# Mutating a nanobody against PurS from Pyrodictiaceae

The surface covered by this nanobody is a stretch of β-strands with a short loop at one end and the target's C-terminus at the other. The target is the PurS subunit of phosphoribosylformylglycinamidine synthase from Pyrodictiaceae. All structures and binding outcomes described here come from computation, not experiment.

Target sequence: MPRHRVLVIVTYKPSARDPEGETLAAELRRLGYTWVQGIRAGKAFIVEVEAETREEAEKLVKEMAHETRLFNPAVHTLLVIPLA

Starting nanobody (VHH): QVQLVESGGGVVQPGRSLRLSCAASGSLLSFVVIGWYRQAPGKQRELVASIVVAIDDTNYADSVKGRFTISRDNSKNTMYLQMNSLKPEDTAVYYCYAIKVFMDENENLGYIIYWGQGTQVTVSS

The two are predicted to dock like this:
């Protein structure tokens, strides 16, 4: 089967509290970067997938992300982008 | 509104090289992914090469690995596709593309794909 790569981005929803972003912003301000008003933290994954088509690869990755701990849909949002 | 303009297409003999350029109307750093698709007559569009912008991670379709190189010049807001050892099978309209990420009103991530108009590459003897 062909191999496909997809970019997966997971970040906190705007309405959800982002403890990682809050902590980083506070530390940067303490270091003198006082123009930092806020930070939204997230994760990016590049996933290599065996599938017949890029469309199938995207679907498999989306399903896997929802079934596993890649993100928590209560507080995170997810994006899948195909790569060459 | 983002605009992408391709140039550099043409007719070349097999085994020769060609470099495509794609100039963006804004900063390339504003995109999460940039790259090239191609579409040959009677075929579906094929993703050829891409860059994950933040980490400069380049990716290639198996059909072009070792022959094509994607690159960019951020100071000129331009990306390139260097195409070496061209084959008749590479004959297609080549489109550059760029992806921006956004958060919709329902707090879902989405993306918008911006496309160039396309440039013809013909490889024939």
């Amino acid at each position: 089967m062909p191999r496909h790569r997809v970019l997966v981005i997971v970040t906190y929803k705007p309405s959800a509290r982002d403890p990682e972003g809050e902590t980083l912003a506070a530390e940067l301000r303490r270091l003198g970067y006082t123009w930092v008003q806020g930070i939204r933290a997230g994760k990016a994954f590049i996933v290599e997938v065996e599938a017949e088509t890029r469309e199938e690869a995207e679907k498999l990755v989306k399903e896997m992300a929802h079934e596993t701990r890649l993100f928590n849909p209560a507080v995170h949002t997810l994006l899948v982008i195909p790569l060459a | 509104q983002v605009q992408l303009v391709e140039s550099g297409g043409g007719v070349v003999q097999p085994g020769r090289s060609l470099r495509l350029s794609c100039a963006a109307s804004g900063s390339l750093l504003s995109f999460v992914v940039i790259g090239w698709y191609r579409q040959a007559p009677g075929k579906q569009r094929e993703l050829v090469a891409s860059i994950v912008v933040a980490i400069d991670d380049t990716n290639y379709a198996d059909s072009v690995k070792g022959r094509f190189t994607i690159s960019r010049d951020n100071s000129k807001n331009t990306m390139y596709l260097q195409m070496n050892s061209l084959k008749p099978e590479d004959t297609a309209v080549y489109y550059c593309y760029a992806i921006k990420v956004f958060m919709d009103e329902n707090e879902n991530l989405g993306y918008i794909i911006y496309w160039g108009q396309g440039t013809q590459v013909t490889v024939s003897s």

Residues are numbered sequentially along each chain, without an antibody numbering scheme. In the starting model, CDR3 lies along target residues T77 to I81 and reaches the K13–S15 loop. CDR1, CDR2 and framework residue L47 gather around target L83 and A84, and CDR2 also meets R5, L7 and I46. Each trial mutates the running best, initially the starting design, and is compared with it.

## Trial 1: N59I + I99T + Y111F

Binder N59, in CDR2, hydrogen-bonds to target R5 and contacts A84. In CDR3, I99 rests on target I81, and Y111 on L79 and I81. The triple mutant scores far below the starting design and yields no reliable model of the complex. Losing a polar partner for R5 or nonpolar cover for I81 could each be costly, but the effects cannot be separated.

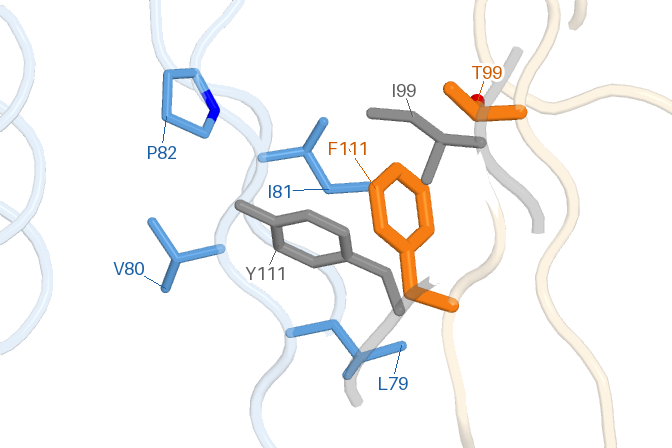
Y111F and I99T beside target L79, V80, I81 and P82, with old side chains in gray, new ones in orange and target residues in blue. The close-ups each come from a single predicted structure, whose polar contacts are dashed; only those that persist from model to model count as bonds in the text.

## Trial 2: I55L + I99R + M103L

Binder I55, in CDR2, only grazes target I46, while in CDR3 I99 contacts target I81 and M103 lies against P14 and T77. This combination is predicted to bind much more weakly, and its placement is uncertain. Putting charged arginine against nonpolar I81 is a plausible cause, although either leucine may contribute.

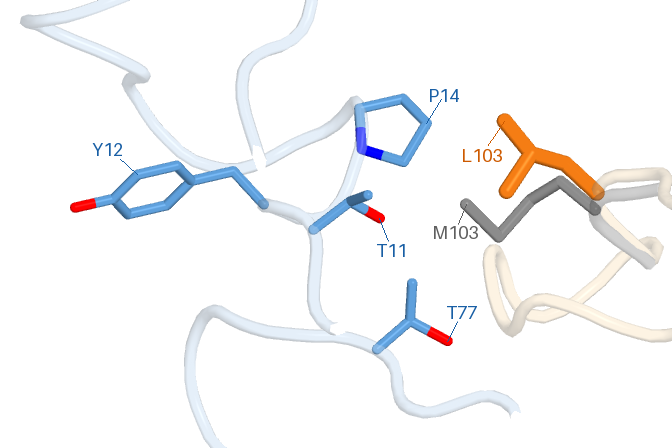
M103L with target T11, Y12, P14 and T77.

## Trial 3: M103Y

Here only binder M103, the CDR3 residue against target P14 and T77, changes. The tyrosine variant outperforms the starting design in silico and becomes the running best. Y103 keeps both contacts and adds a hydrogen bond to target T11. The site probably suits tyrosine because a flat ring can rest against proline while its hydroxyl reaches a polar partner.

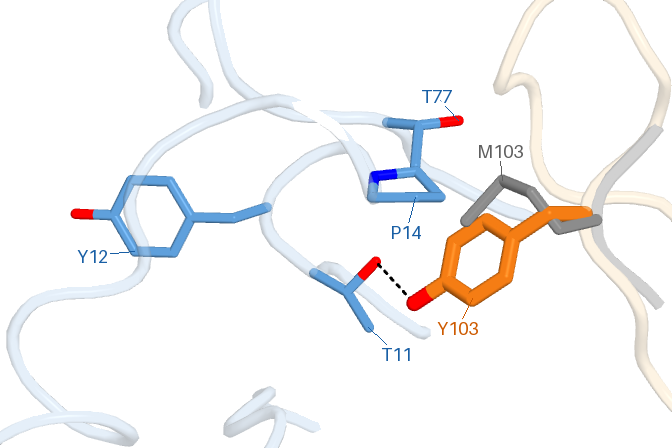
M103Y with target T11, Y12, P14 and T77.

## Trial 4: V33S + E107S

Binder V33, in CDR1, touches target I81 and L83. E107, in CDR3, lies along the target's K13–S15 loop and hydrogen-bonds to both the side chain and backbone of S15. The two serines are expected to reduce affinity sharply, and no dependable binding geometry emerges. Serine is likely too polar to replace valine's packing and too short to match glutamate's reach, though either loss alone might suffice.

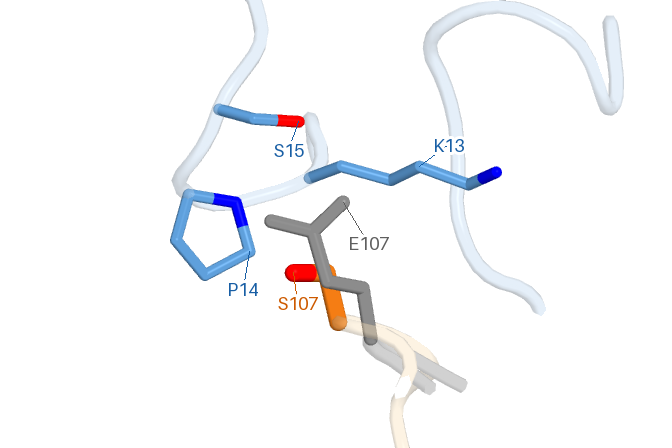
E107S beside target K13, P14 and S15.

## Trial 5: V33N + L109V

Binder V33 covers target I81 and L83, while L109, in CDR3, contacts I9, T77, L78 and L79 and makes a backbone hydrogen bond to T77. The pair underperforms the running best by a wide margin in silico, leaving the complex unresolved. Asparagine brings a polar amide to a hydrophobic patch and valine shortens a well-surrounded side chain, so both are suspects.

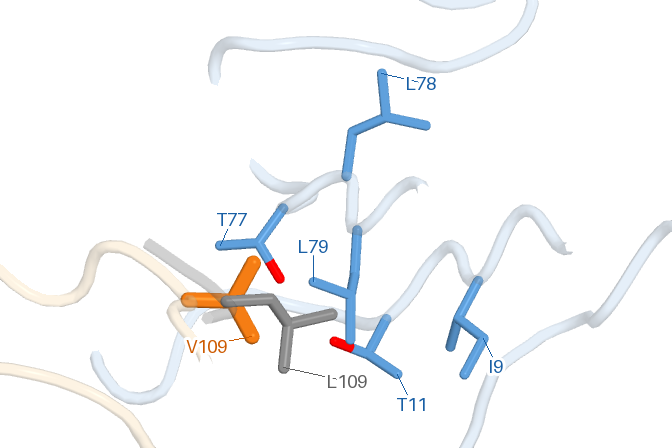
L109V among target I9, T11, T77, L78 and L79.

## Trial 6: I55R + Y97S + E107R

Binder I55 and the CDR3 residue Y97 make only marginal contact with target I46 and P82, respectively, whereas E107 is hydrogen-bonded to S15. The variant scores far below the running best and cannot be placed with confidence. Arginine at 107 cannot accept hydrogen bonds as glutamate does, and it brings positive charge near target K13. That may explain the drop, but neither of the other mutations can be excluded.

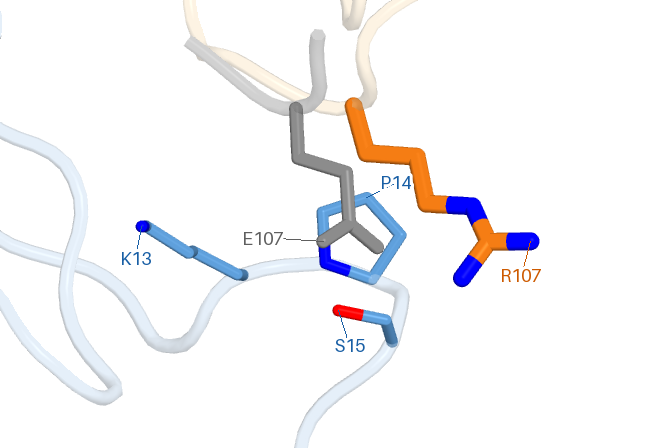
E107R beside target K13, P14 and S15.

## Trial 7: L109M

Binder L109 sits among target I9, T77, L78 and L79, with its backbone bonded to T77. With methionine there, the nanobody is predicted to bind more weakly. M109 retains all these interactions, and binder N59 even gains contact with target L83, so the contacts do not explain the decline. Leucine's branched, less flexible side chain may simply fit better.

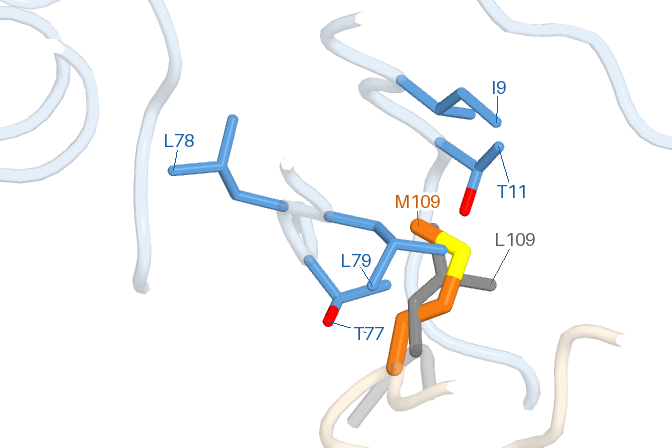
L109M among target I9, T11, T77, L78 and L79.

## Trial 8: Y103R + E107P

Both CDR3 residues face the target's loop end: Y103 bonds to T11 and contacts P14 and T77, and E107 bonds to S15. Replacing them is expected to reduce affinity greatly, and the modelled arrangement is unreliable. The pair removes an aromatic ring and a carboxylate together, and proline may also distort CDR3.

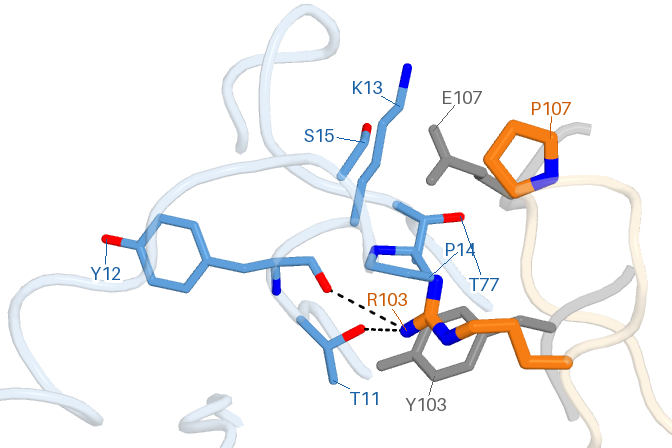
Y103R and E107P with target T11, Y12, K13, P14, S15 and T77.

## Trial 9: N108D

Binder N108, in CDR3, merely brushes target T77. The aspartate variant scores level with the running best and is not carried forward. D108 is equally peripheral, which probably explains why the added charge makes little difference.

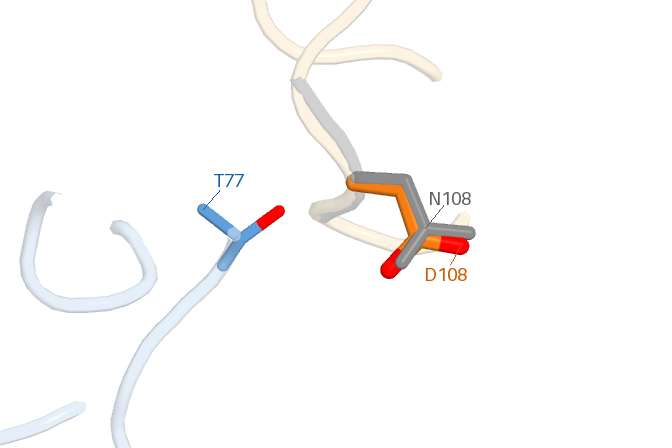
N108D beside target T77.

## Trial 10: S50V + Y103V + N108L

Binder S50, in CDR2, hydrogen-bonds to the backbone of target A84. Y103 engages target T11, P14 and T77, and N108 lies at the edge of T77. In silico, this more aliphatic variant underperforms severely and gives no trustworthy complex. Valine can make neither the serine's nor the tyrosine's side-chain hydrogen bond, a likely but unproven cause.

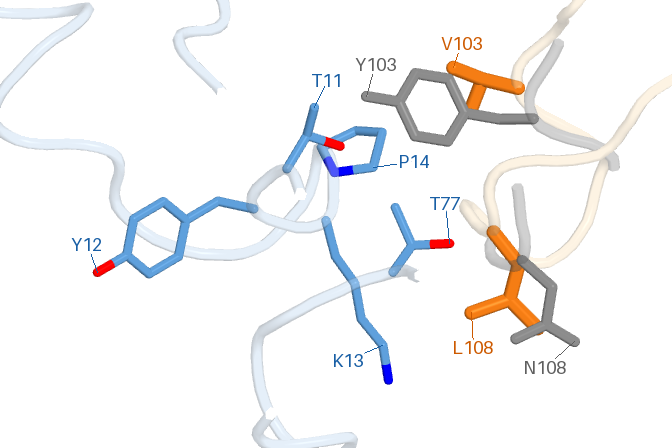
Y103V and N108L with target T11, Y12, K13, P14 and T77.

## Trial 11: G110K + Y111E

In CDR3, binder G110 has slight contact with target L79, and Y111 rests on L79 and I81. The charged pair is predicted to bind more tightly and joins Y103 in the running best. K110 only skims target L79, and E111 lightly touches L79, V80 and I81. These contacts do not account for the gain, which cannot be assigned to either mutation, but an aromatic ring at 111 appears dispensable.

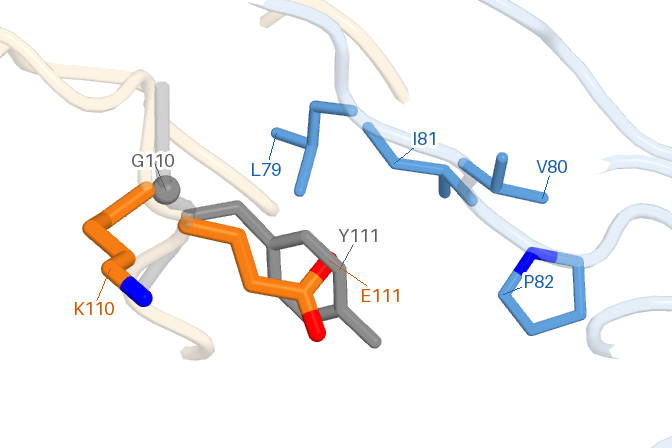
G110K and Y111E near target L79, V80, I81 and P82.

## Trial 12: Y103T

Binder Y103 hydrogen-bonds to target T11 and lies against P14 and T77. Threonine in its place scores below the running best. T103 retains only the P14 contact, and farther away binder V52 loses contact with target L7. A hydroxyl alone seems insufficient: together with M103Y, this suggests that the position needs both reach and a polar tip.

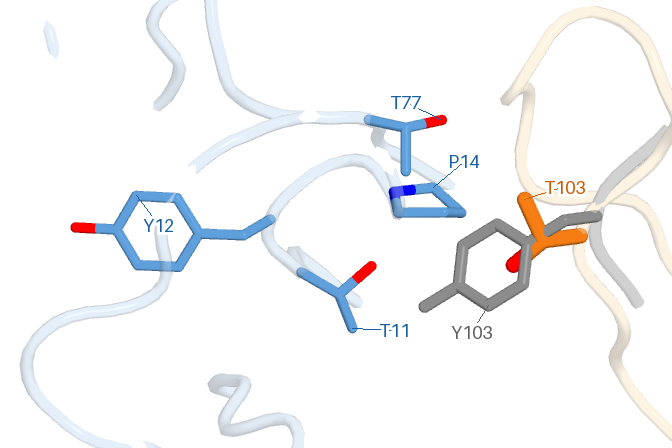
Y103T with target T11, Y12, P14 and T77.

## Trial 13: S50L + V52S

In CDR2, binder S50 bonds to the backbone of target A84, and V52 contacts L7 and L83. The double mutation is expected to reduce affinity substantially. L50 meets target L83 but lacks the hydrogen bond, and S52 only grazes L7, I46 and L83. Binder V33 and L47 both lose L83, and L47 also loses target R54. Binder I55 settles against target I46 and E107 gains a backbone bond to T77, apparently without compensating. Disrupted packing around L83 is the likely problem.

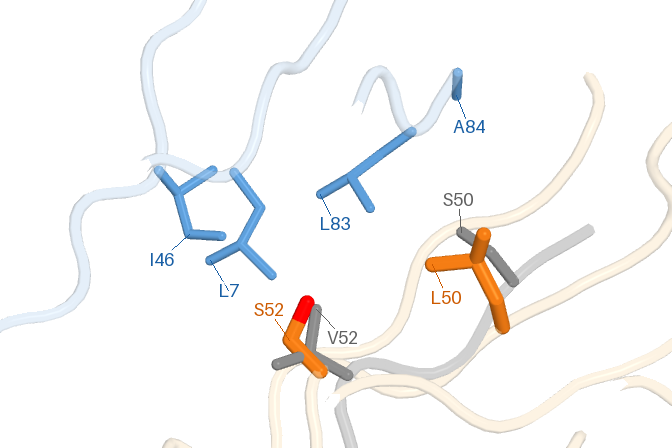
S50L and V52S with target L7, I46, L83 and A84.

## Trial 14: V33T + D57I + E111D

Binder V33 contacts target I81 and L83, D57 in CDR2 forms a salt bridge with R5 and touches I46, and E111 sits lightly over L79 to I81. Predicted binding is essentially unchanged, so the running best stands. T33 makes only faint contacts, I57 keeps target I46 without the salt bridge, and D111 rests on L79. Binder S50 shifts its hydrogen bond from target A84 to the L83 backbone and packs against L83, while N59 loses A84. The salt bridge from 57 seems replaceable, though gains and losses may cancel.

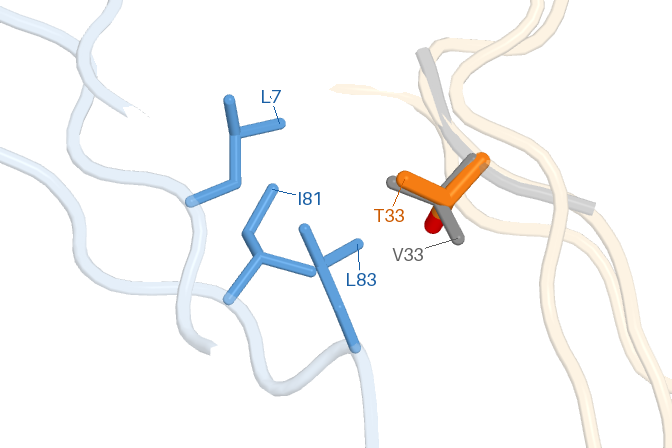
V33T with target L7, I81 and L83.

## Trial 15: D57R + T58K + N59E

In CDR2, binder D57 pairs with target R5 and touches I46, T58 has no persistent target contact, and N59 bonds to R5 and touches A84. Together, the mutations are expected to enhance affinity, and all three enter the running best. E59 now makes the salt bridge to target R5 and lies against L83 and A84. R57 keeps I46, and K58 remains off the interface. In the framework, Y60 gains a backbone hydrogen bond to R5, although K65 comes close to that like charge. Moving the acid from 57 to 59 may engage R5 better, but no mutation is tested alone.

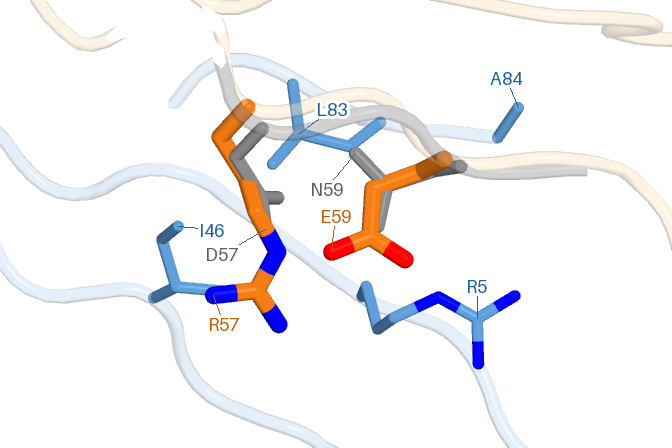
D57R and N59E with target R5, I46, L83 and A84.

## Trial 16: E59S + L109N + E111D

Binder E59 forms the salt bridge with target R5, L109 contacts I9, T77 and L79, and E111 now rests on L79. This variant scores far below the running best. S59 touches target R5 and bonds to the A84 backbone but cannot form a salt bridge. N109 keeps its backbone bond and contact with T77 while losing I9 and L79. D111 still contacts L79 and also appeared in the neutral trial 14, so positions 59 and 109 are the likelier causes.

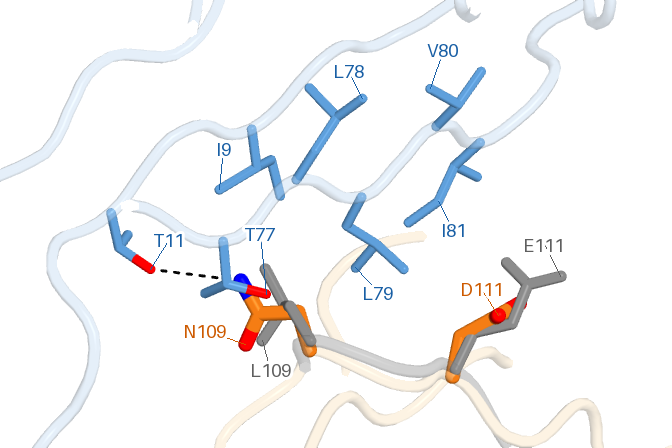
L109N and E111D with target I9, T11 and T77 to I81.

## The resulting design

The best design overall comes from trial 15 and carries D57R + T58K + N59E + M103Y + G110K + Y111E. It is predicted to bind much more tightly than the starting nanobody, with a confidently modelled interface.

Final sequence: QVQLVESGGGVVQPGRSLRLSCAASGSLLSFVVIGWYRQAPGKQRELVASIVVAIDRKEYADSVKGRFTISRDNSKNTMYLQMNSLKPEDTAVYYCYAIKVFYDENENLKEIIYWGQGTQVTVSS

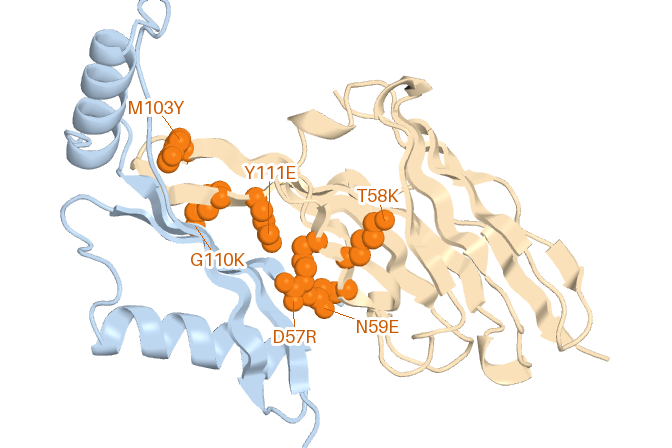
The final complex, with the target in pale blue, the binder in pale orange and side chains that differ from the start as orange spheres.

## What this target wants from a binder

The predictions favor nonpolar cover along the target's strands: binder L109 against I9 and L79, V101 against L79, I99 against I81, and V33, L47 and V52 around L83. They also favor well-placed polar groups at either end. At the target's loop end, these are tyrosine at binder 103, reaching T11 across P14, and glutamate at 107, bonded to S15. At the other end, they are a small hydroxyl at 50 for the A84 backbone and an acid for R5, with glutamate at 59 in the best design. Binder positions 57, 108, 110 and 111 appear more permissive and can carry charge.

The clearest substitutions to avoid are threonine for Y103 and methionine for L109, each predicted to weaken binding on its own. The predictions also disfavor replacing E107 or S50, and putting strongly polar residues at 33, 52, 99 or 109, although that evidence comes only from combined mutations.